# Mutating a minibinder against a RES domain-containing protein

A tryptophan in a loop marks the binding site on the target, a RES domain-containing protein from Microbacteriaceae. The site also includes a helical patch of leucines and isoleucines, a tyrosine and several charged side chains.

Target sequence: MDDAVGFHVAKRAYAQPSAPWRSPDVHRQEWGRFDTLGYTYYLAETAECAYAEVLAYLRRANGSKDPLAPIAAALEMTLDETVKAIAEEWDEADFRGVGALPSTWYERRRMYQGRLISGGWLVDVQHPDSIAALQGPADGGVARFLANQGIPSLNRSVLMSDNRLVTTMLAEMMRDAELDDGSNPRGVHFGSKHGRAWCRAVWLPYNEASPSGIEITAADDIPSNDPAMRVVAHRLGLTG

Starting minibinder, 78 residues: GGKDWTKDEKRRLMERVFRAIVRKTPELFEDFLEPGLAYRFVERLEQAVDAMPSPDEVDAGAEELRKQMEAFLEAQNR

Modelled complex:
């Protein structure tokens, strides 16, 4: 049993553990990389990693990866024009142009600490043995799914990609897999895209959003000058 | 949505309603900037404009959009 405590930033209005509900009607591009049907709870090794996961969307990005890109396209505006329009209405100078963390962001959220409880296994999705086991035989279900997606073989890059149709389907296949001891994995362990810290995605039972699988061990308000938050905001080019 | 907006009329109404929602509820709008939700925002914005009876009711359109956004987020976190 790995009882390491992980960090989780979330809105204070929601009782913990809480995560977005995933059903077949929700577009998979809206899902977290390793979400499955129901609730998936994410933990990060460090507070900085947890902040990075939830603040990254405030950072401007190029082209279609920018969070404003669908809005800009629908309005037939450039990304810069869209940012200016938001700044004019929000009464914030240089919204997203300079990057600013609105003061209400941290007031509406808390830093939680939690751990996976009860026995079970997390798949280390970046380990070569895990990748080999998941891929399975050339005529098996995973291989056929990947072929239908134009992907010739499973590798670390596929598992860590932004193609959420693929990554979440692979997550569901992992959740349904039978391990050597007859059990199913409780979730996945992987390296953060925002640093050198680990992250974990824990699959709660379908139709359950309870603390039975995750024990919350701390719930802290976020000070306006939290050093970890400020380091991450600076790294992402956010000010304020 | 029964208005027969031209493409340009709809786009301009969408911008006006968009600006109104950002002005009125900036924190709610910010919540829809999380990954994947911008498409949901656009869908709701189009629906709110399609349901407007006239171009003079931008504030009513924005209020309908606000209600749908709040309902969506509430359903996500049941």
């Amino acid at each position: 049993m790995d009882d390491a405590v992980g960090f989780h930033v979330a809105k204070r209005a929601y009782a913990q553990p809480s995560a977005p509900w995933r059903s077949p009607d929700v577009h998979r591009q809206e899902w977290g990389r390793f979400d499955t049907l129901g609730y998936t709870y994410y933990l990060a090794e460090t507070a900085e990693c947890a902040y990075a996961e939830v603040l990254a969307y405030l950072r401007r990005a190029n082209g279609s990866k920018d969070p404003l890109a669908p809005i800009a396209a629908a309005l037939e505006m450039t990304l810069d024009e869209t940012v200016k329009a938001i700044a004019e209405e929000w009464d914030e100078a240089d919204f997203r142009g300079v990057g600013a963390l609105p003061s209400t962001w941290y007031e509406r959220r808390r830093m939680y600490q939690g751990r996976l409880i009860s026995g079970g296994w997390l798949v280390d999705v970046q380990h070569p043995d895990s990748i080999a086991a998941l891929q399975g035989p050339a005529d098996g279900g995973v291989a056929r799914f990947l072929a239908n997606q134009g992907i010739p073989s499973l590798n670390r890059s596929v598992l860590m990609s932004d193609n959420r149709l693929v990554t979440t389907m692979l997550a569901e296949m992992m959740r349904d897999a039978e391990l050597d001891d007859g059990s199913n994995p409780r979730g996945v362990h992987f390296g953060s895209k925002h640093g050198r810290a680990w992250c974990r995605a824990v699959w709660l039972p379908y139709n359950e959003a309870s603390p039975s699988g995750i024990e919350i061990t701390a719930a802290d308000d976020i000070p306006s000058n939290d050093p970890a938050m400020r380091v991450v905001a600076h790294r992402l080019g956010l000010t304020g | 949505g029964g208005k027969d907006w031209t493409k340009d009329e709809k786009r301009r109404l969408m911008e006006r309603v968009f600006r109104a929602i950002v002005r009125k509820t900036p924190e709610l709008f910010e919540d829809f900037l999380e990954p994947g939700l911008a498409y949901r925002f656009v869908e709701r914005l189009e629906q709110a404009v399609d349901a407007m009876p006239s171009p003079d009711e931008v504030d009513a359109g924005a209020e309908e959009l606000r209600k749908q956004m709040e309902a969506f987020l509430e359903a996500q976190n049941r």

All structures and changes in binding described here were computed, not measured. Each step mutated the best design so far, and its mutations were carried forward only if the prediction improved.

## R11Y and P26A

The binder bearing R11Y and P26A was predicted to engage the target less tightly than the starting design. In helix 1, R11 had lain against target L75 and E76, whereas tyrosine hydrogen-bonded to E76 and left L75. In helix 2, alanine touched target F95 in place of W90, the loop tryptophan. Either loss could have mattered, and both mutations were dropped.

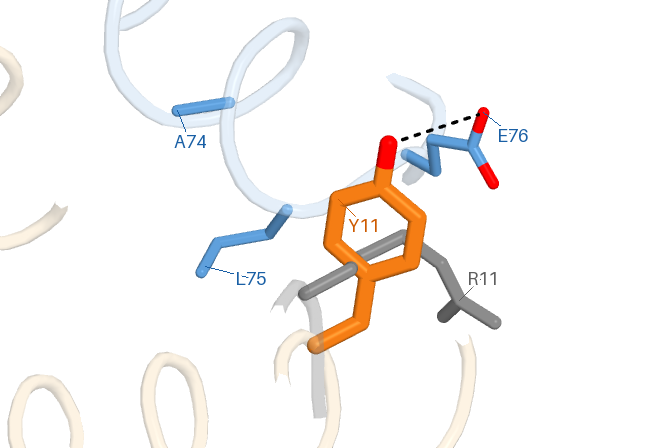
R11Y, with the old side chain gray, the new one orange and target A74, L75 and E76 blue. Here and below, any dashes link polar atoms that lie close in one sampled model; some don't hold up in repeat predictions, and the text doesn't count them.

## E15Y and Q76L

The E15Y and Q76L change was roughly neutral for predicted binding. Tyrosine settled against target L75 and M77, which glutamate had only grazed. In helix 4, leucine exchanged a hydrogen bond to target R22 for packing against P20. The gains may have offset that polar loss, and neither mutation was kept.

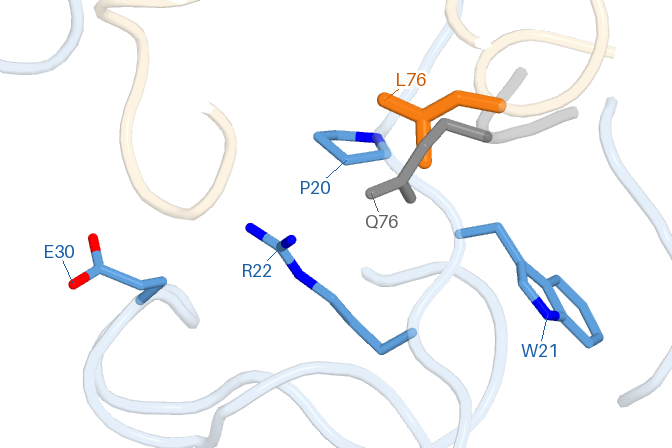
Q76L beside target P20, W21 and R22.

## G36T and L37H

With G36T and L37H, the binder was expected to bind about as strongly as before. Threonine, in the loop preceding helix 3, made fuller contact with target Q29 and E30, while histidine lost leucine's marginal touch on target E30. This polar edge seemed to offer little reward for added packing.

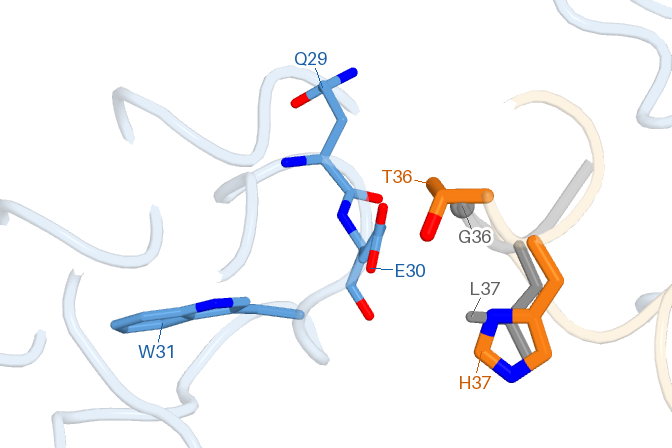
G36T and L37H near target Q29, E30 and W31.

## P26A and Y39F

P26A with Y39F rendered the modelled binder far less potent at binding the target. Alanine still met target W90, but phenylalanine in helix 3 scarcely reached target P70, where tyrosine had rested. The binder shifted, and its D31 lost a salt bridge to target R108. Proline's rigidity may have helped to position helix 2, although P26A was never tested alone.

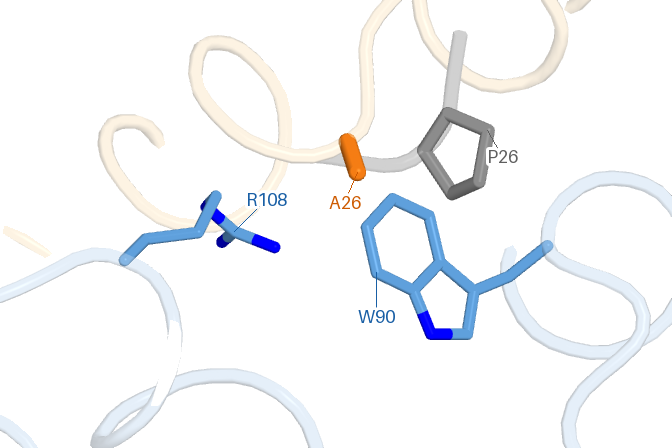
P26A with target W90 and R108.

## V22L and A75E

The variant carrying V22L and A75E engaged the target about as tightly as the starting design in the prediction. Leucine in helix 1 met the same target residues as valine, I86, E89 and W90, so its extra carbon found no new partner. Glutamate in helix 4 gave up alanine's faint contact with target W21.

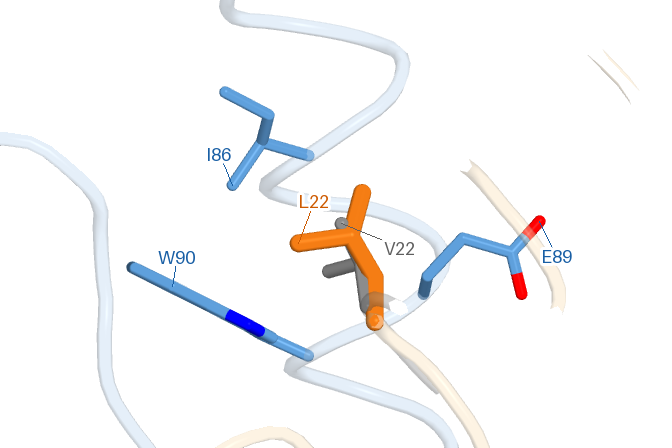
V22L against target I86, E89 and W90.

## R19T and Y39D

The R19T and Y39D mutations hurt predicted binding. Binder R19 had formed salt bridges with target E88 and E89, which the short, neutral threonine could not replace. Aspartate kept tyrosine's contact with target P70. The lost charge pairing was a plausible cause, but removing the aromatic ring may also have contributed.

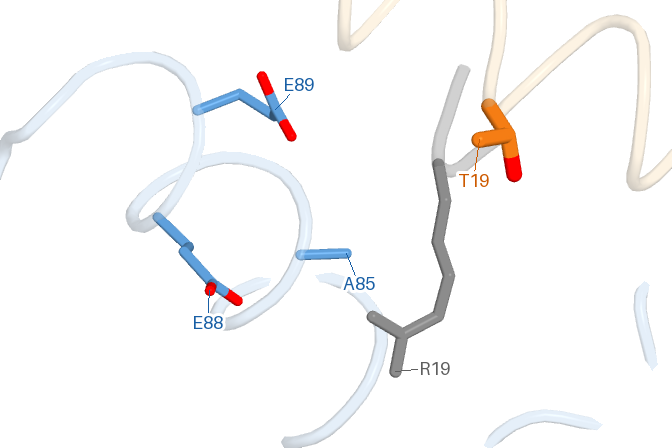
R19T near target A85, E88 and E89.

## I21Q and A38S

Mutated by I21Q and A38S, the binder was computed to bind with much the same strength. Position 21 made no lasting contact in either form. Serine in helix 3 stayed against target P70 and added a hydrogen bond to the backbone of P67, perhaps only repaying the cost of shedding water.

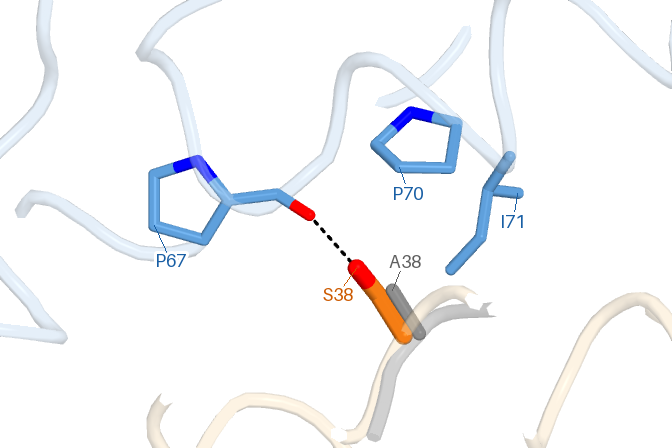
A38S beside target P67, P70 and I71.

## P26L and P35M

P26L and P35M made the binder far less potent in predicted binding. The two prolines had rested on target W90 and Y57, respectively. The variant could not be placed reliably on the target, so no new contacts could explain the result. Removing two backbone constraints may have loosened helix 2 and the following loop.

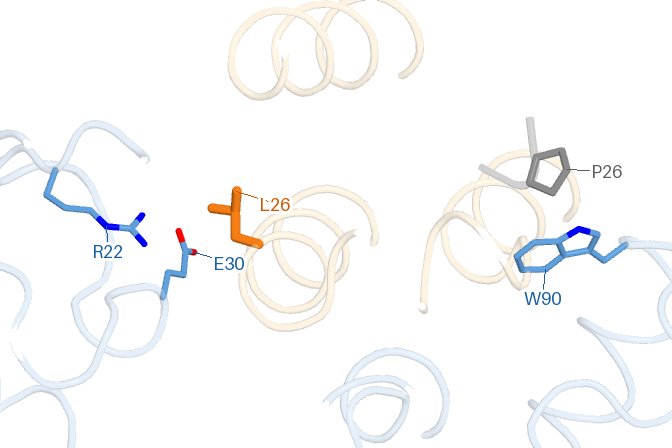
P26L laid onto the earlier design's pose, with target R22, E30 and W90.

## V22K and F29W

The binder with V22K and F29W was predicted to hold the target less tightly than the starting design. Lysine hydrogen-bonded to the backbone of target W90 but abandoned I86 and E89. In helix 2, the bulkier tryptophan left target I71 and reached W90, F95 and R96. Binder F18 also lost target I71 and L75, suggesting a wider disturbance of the nonpolar interface.

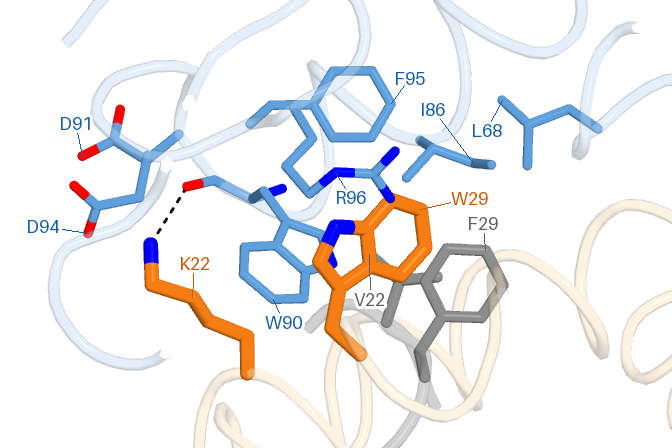
F29W and V22K among target I86, W90, F95 and R96.

## P26Y and E30F

The P26Y and E30F change left computed binding about level. Tyrosine retained target W90 and added P102, while phenylalanine moved from W90 to target L58, A100, L101 and P102. Elsewhere, binder R40 and Q76 lost hydrogen bonds to the target backbone. Those losses, or that of the proline, may have cancelled the broader packing, and the starting design was retained.

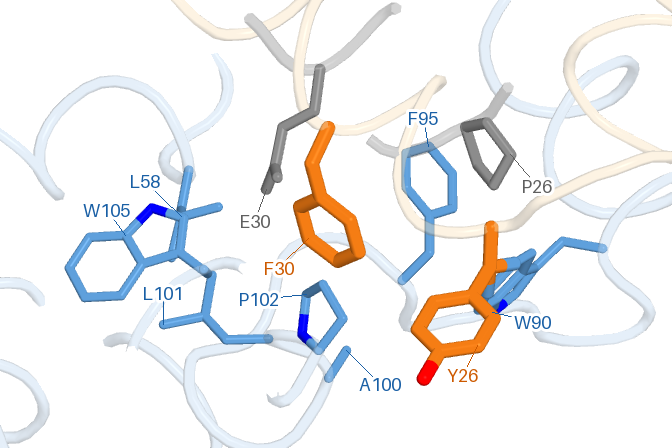
E30F and P26Y with target L58, W90, A100, L101 and P102.

## G36Y and V42W

Given G36Y and V42W, the binder was expected to bind roughly as strongly as before. Tyrosine leaned on target E30, which glycine had only brushed. Tryptophan in helix 3 kept target I71 and A74 but exchanged P70 for L75. Binder L33 meanwhile left target Y57 and L68 for L58, so packing appeared mainly redistributed.

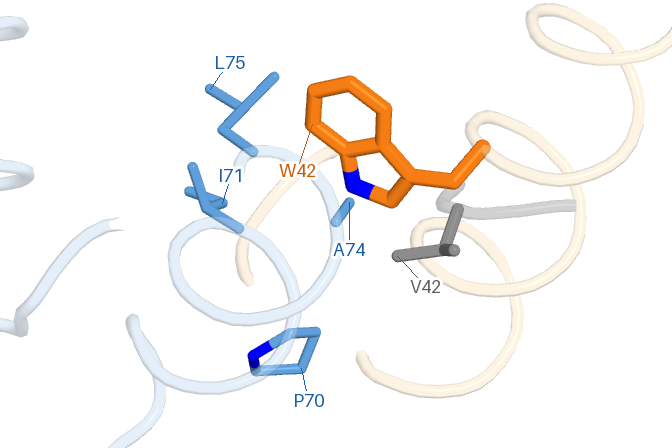
V42W beside target P70, I71, A74 and L75.

## A38M and N77D

A38M and N77D left the binder about equally potent in modelled binding. Methionine extended alanine's contact with target P70 to I71, while binder F29 lost I71. Near the C terminus, aspartate only skimmed target Y14, against which asparagine had packed. Once again, gains and losses seemed to balance.

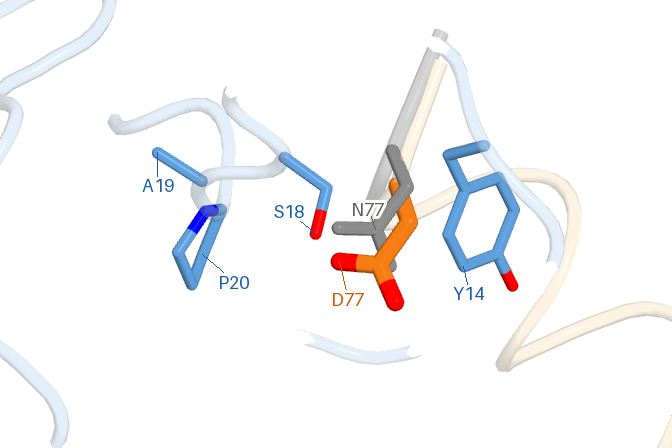
N77D near target Y14, A19 and P20.

## L33S and N77R

The binder bearing L33S and N77R gripped the target less tightly in the prediction. Leucine in helix 2 had spanned target Y57 and L68, but serine reached only Y57. Arginine preserved contact with target Y14 and added a hydrogen bond from its backbone to target Y39. The smaller, polar residue at position 33 therefore seemed the likelier liability.

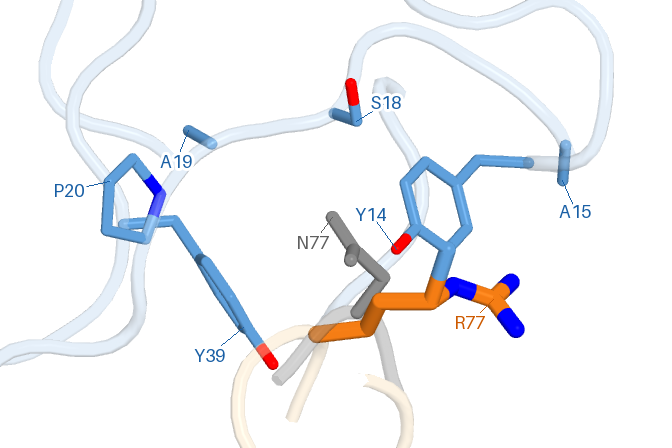
N77R with target Y14, A19, P20 and Y39.

## E30L and E34Q

The E30L and E34Q change greatly helped predicted binding, and this variant became the best design so far. Binder E30 had rested on target W90 alone. Leucine kept that contact, added target L58 and P102, and hydrogen-bonded through its backbone to Y57. Glutamine stayed against target Y57, while binder E27 gained target T104 and W105.

A nonpolar side chain plausibly suited this hydrophobic surface better than a carboxylate, which is costly to bury. However, phenylalanine had brought no net gain alongside P26Y, and leucine's share could not be separated from glutamine's.

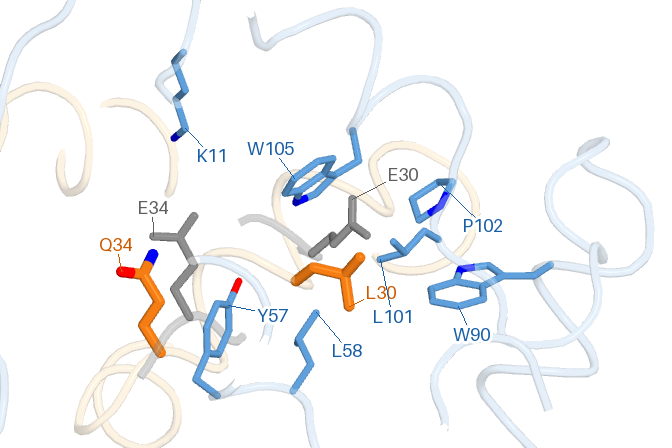
E30L and E34Q among target Y57, L58, W90 and P102.

## F18R and P53N

With F18R and P53N added, the binder was predicted to bind more strongly still, and both mutations were carried forward. In helix 1, F18 had packed against target I71, L75 and I86, whereas arginine formed a salt bridge with target E89. Loop position 53 made no persistent contact before or after. Charge pairing may have outweighed the lost packing, though an indirect effect of P53N remained possible.

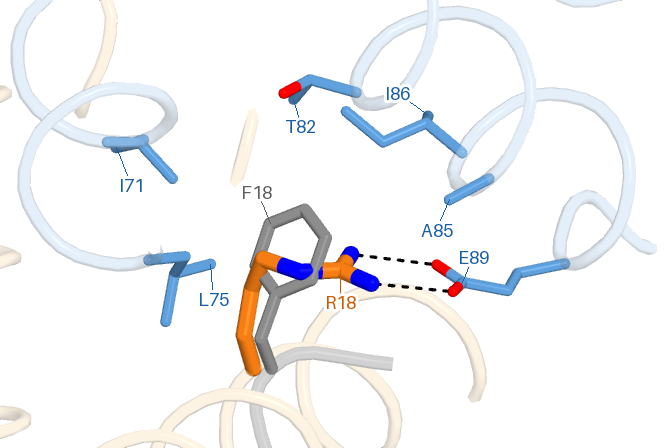
F18R with target I71, L75, I86 and E89.

## L37M and A38I

L37M and A38I rendered the binder less potent in predicted binding than the best design so far, and were discarded. Methionine, like leucine, hardly reached target E30. Isoleucine added target I71 to alanine's contact with P70, but binder P26 and E27 lost target P102 and W105, respectively. Methionine had earlier been tolerated at position 38, so size alone did not explain the decline.

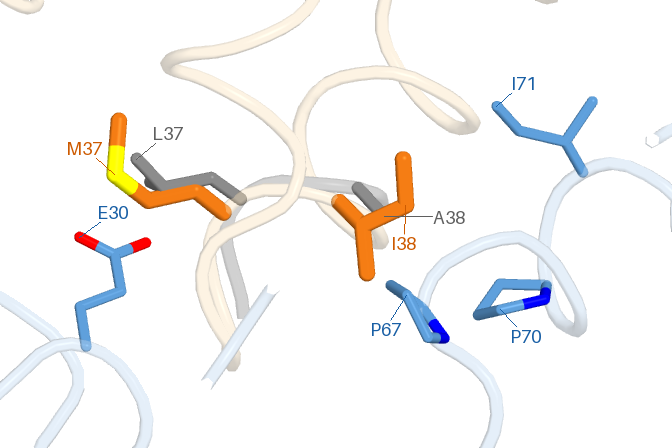
A38I and L37M near target E30, P67, P70 and I71.

## E15R and F41Y

The binder bearing E15R and F41Y was computed to engage the target far less tightly than the best design so far. Binder E15 had touched target L75 and lain near the like-charged E89, whereas arginine paired with target E76. Tyrosine in helix 3 kept phenylalanine's contact with target I71. Binder R18 also turned to target E76, and binder R11 and M14 lost target L75, suggesting that helix 1 had been drawn out of position. The pair was rejected.

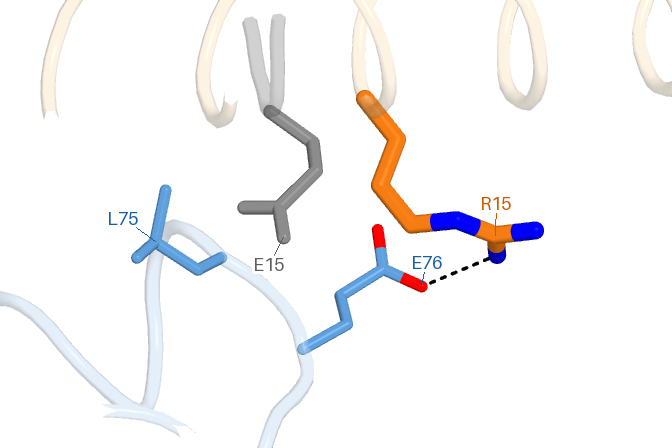
E15R beside target L75 and E76, with the old binder laid onto the new pose.

## The resulting design and the target's preferences

The best design overall carried F18R, E30L, E34Q and P53N. It was predicted to bind far better than the starting design, with a confidently modelled interface.

Final sequence: GGKDWTKDEKRRLMERVRRAIVRKTPELFLDFLQPGLAYRFVERLEQAVDAMNSPDEVDAGAEELRKQMEAFLEAQNR

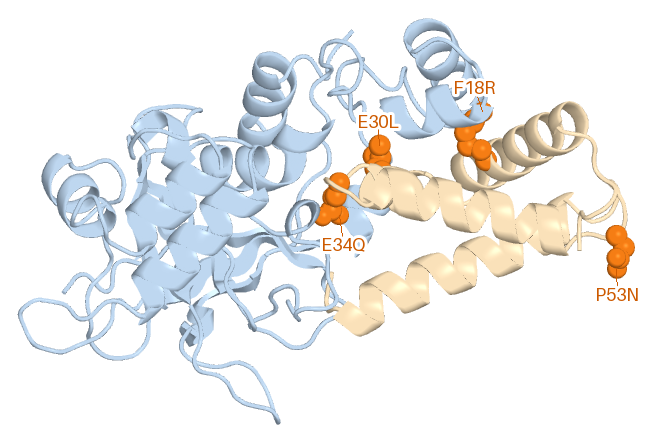
The final complex, with the target pale blue, the binder pale orange and side chains that differ from the start as orange spheres.

The predictions favored a nonpolar face on binder helix 2, with P26 and L30 against target W90 and P102, F29 against target I71 and I86, and L33 against target Y57 and L68. Neutral Q34 and P35 in the next loop also covered target Y57. On helix 1, they favored arginines at 18 and 19 facing target E89, R11 facing target E76, and an aliphatic residue at 22. Binder A38, Y39, F41 and V42 covered the target's P70 and I71 patch, where added bulk brought no gain.

The predictions disfavored pairs that replaced binder P26 with alanine or leucine, removed R19, made position 33 small and polar, or put a positive charge at 15 or 22. Because every mutation was tested with a partner, each of these preferences remained an inference.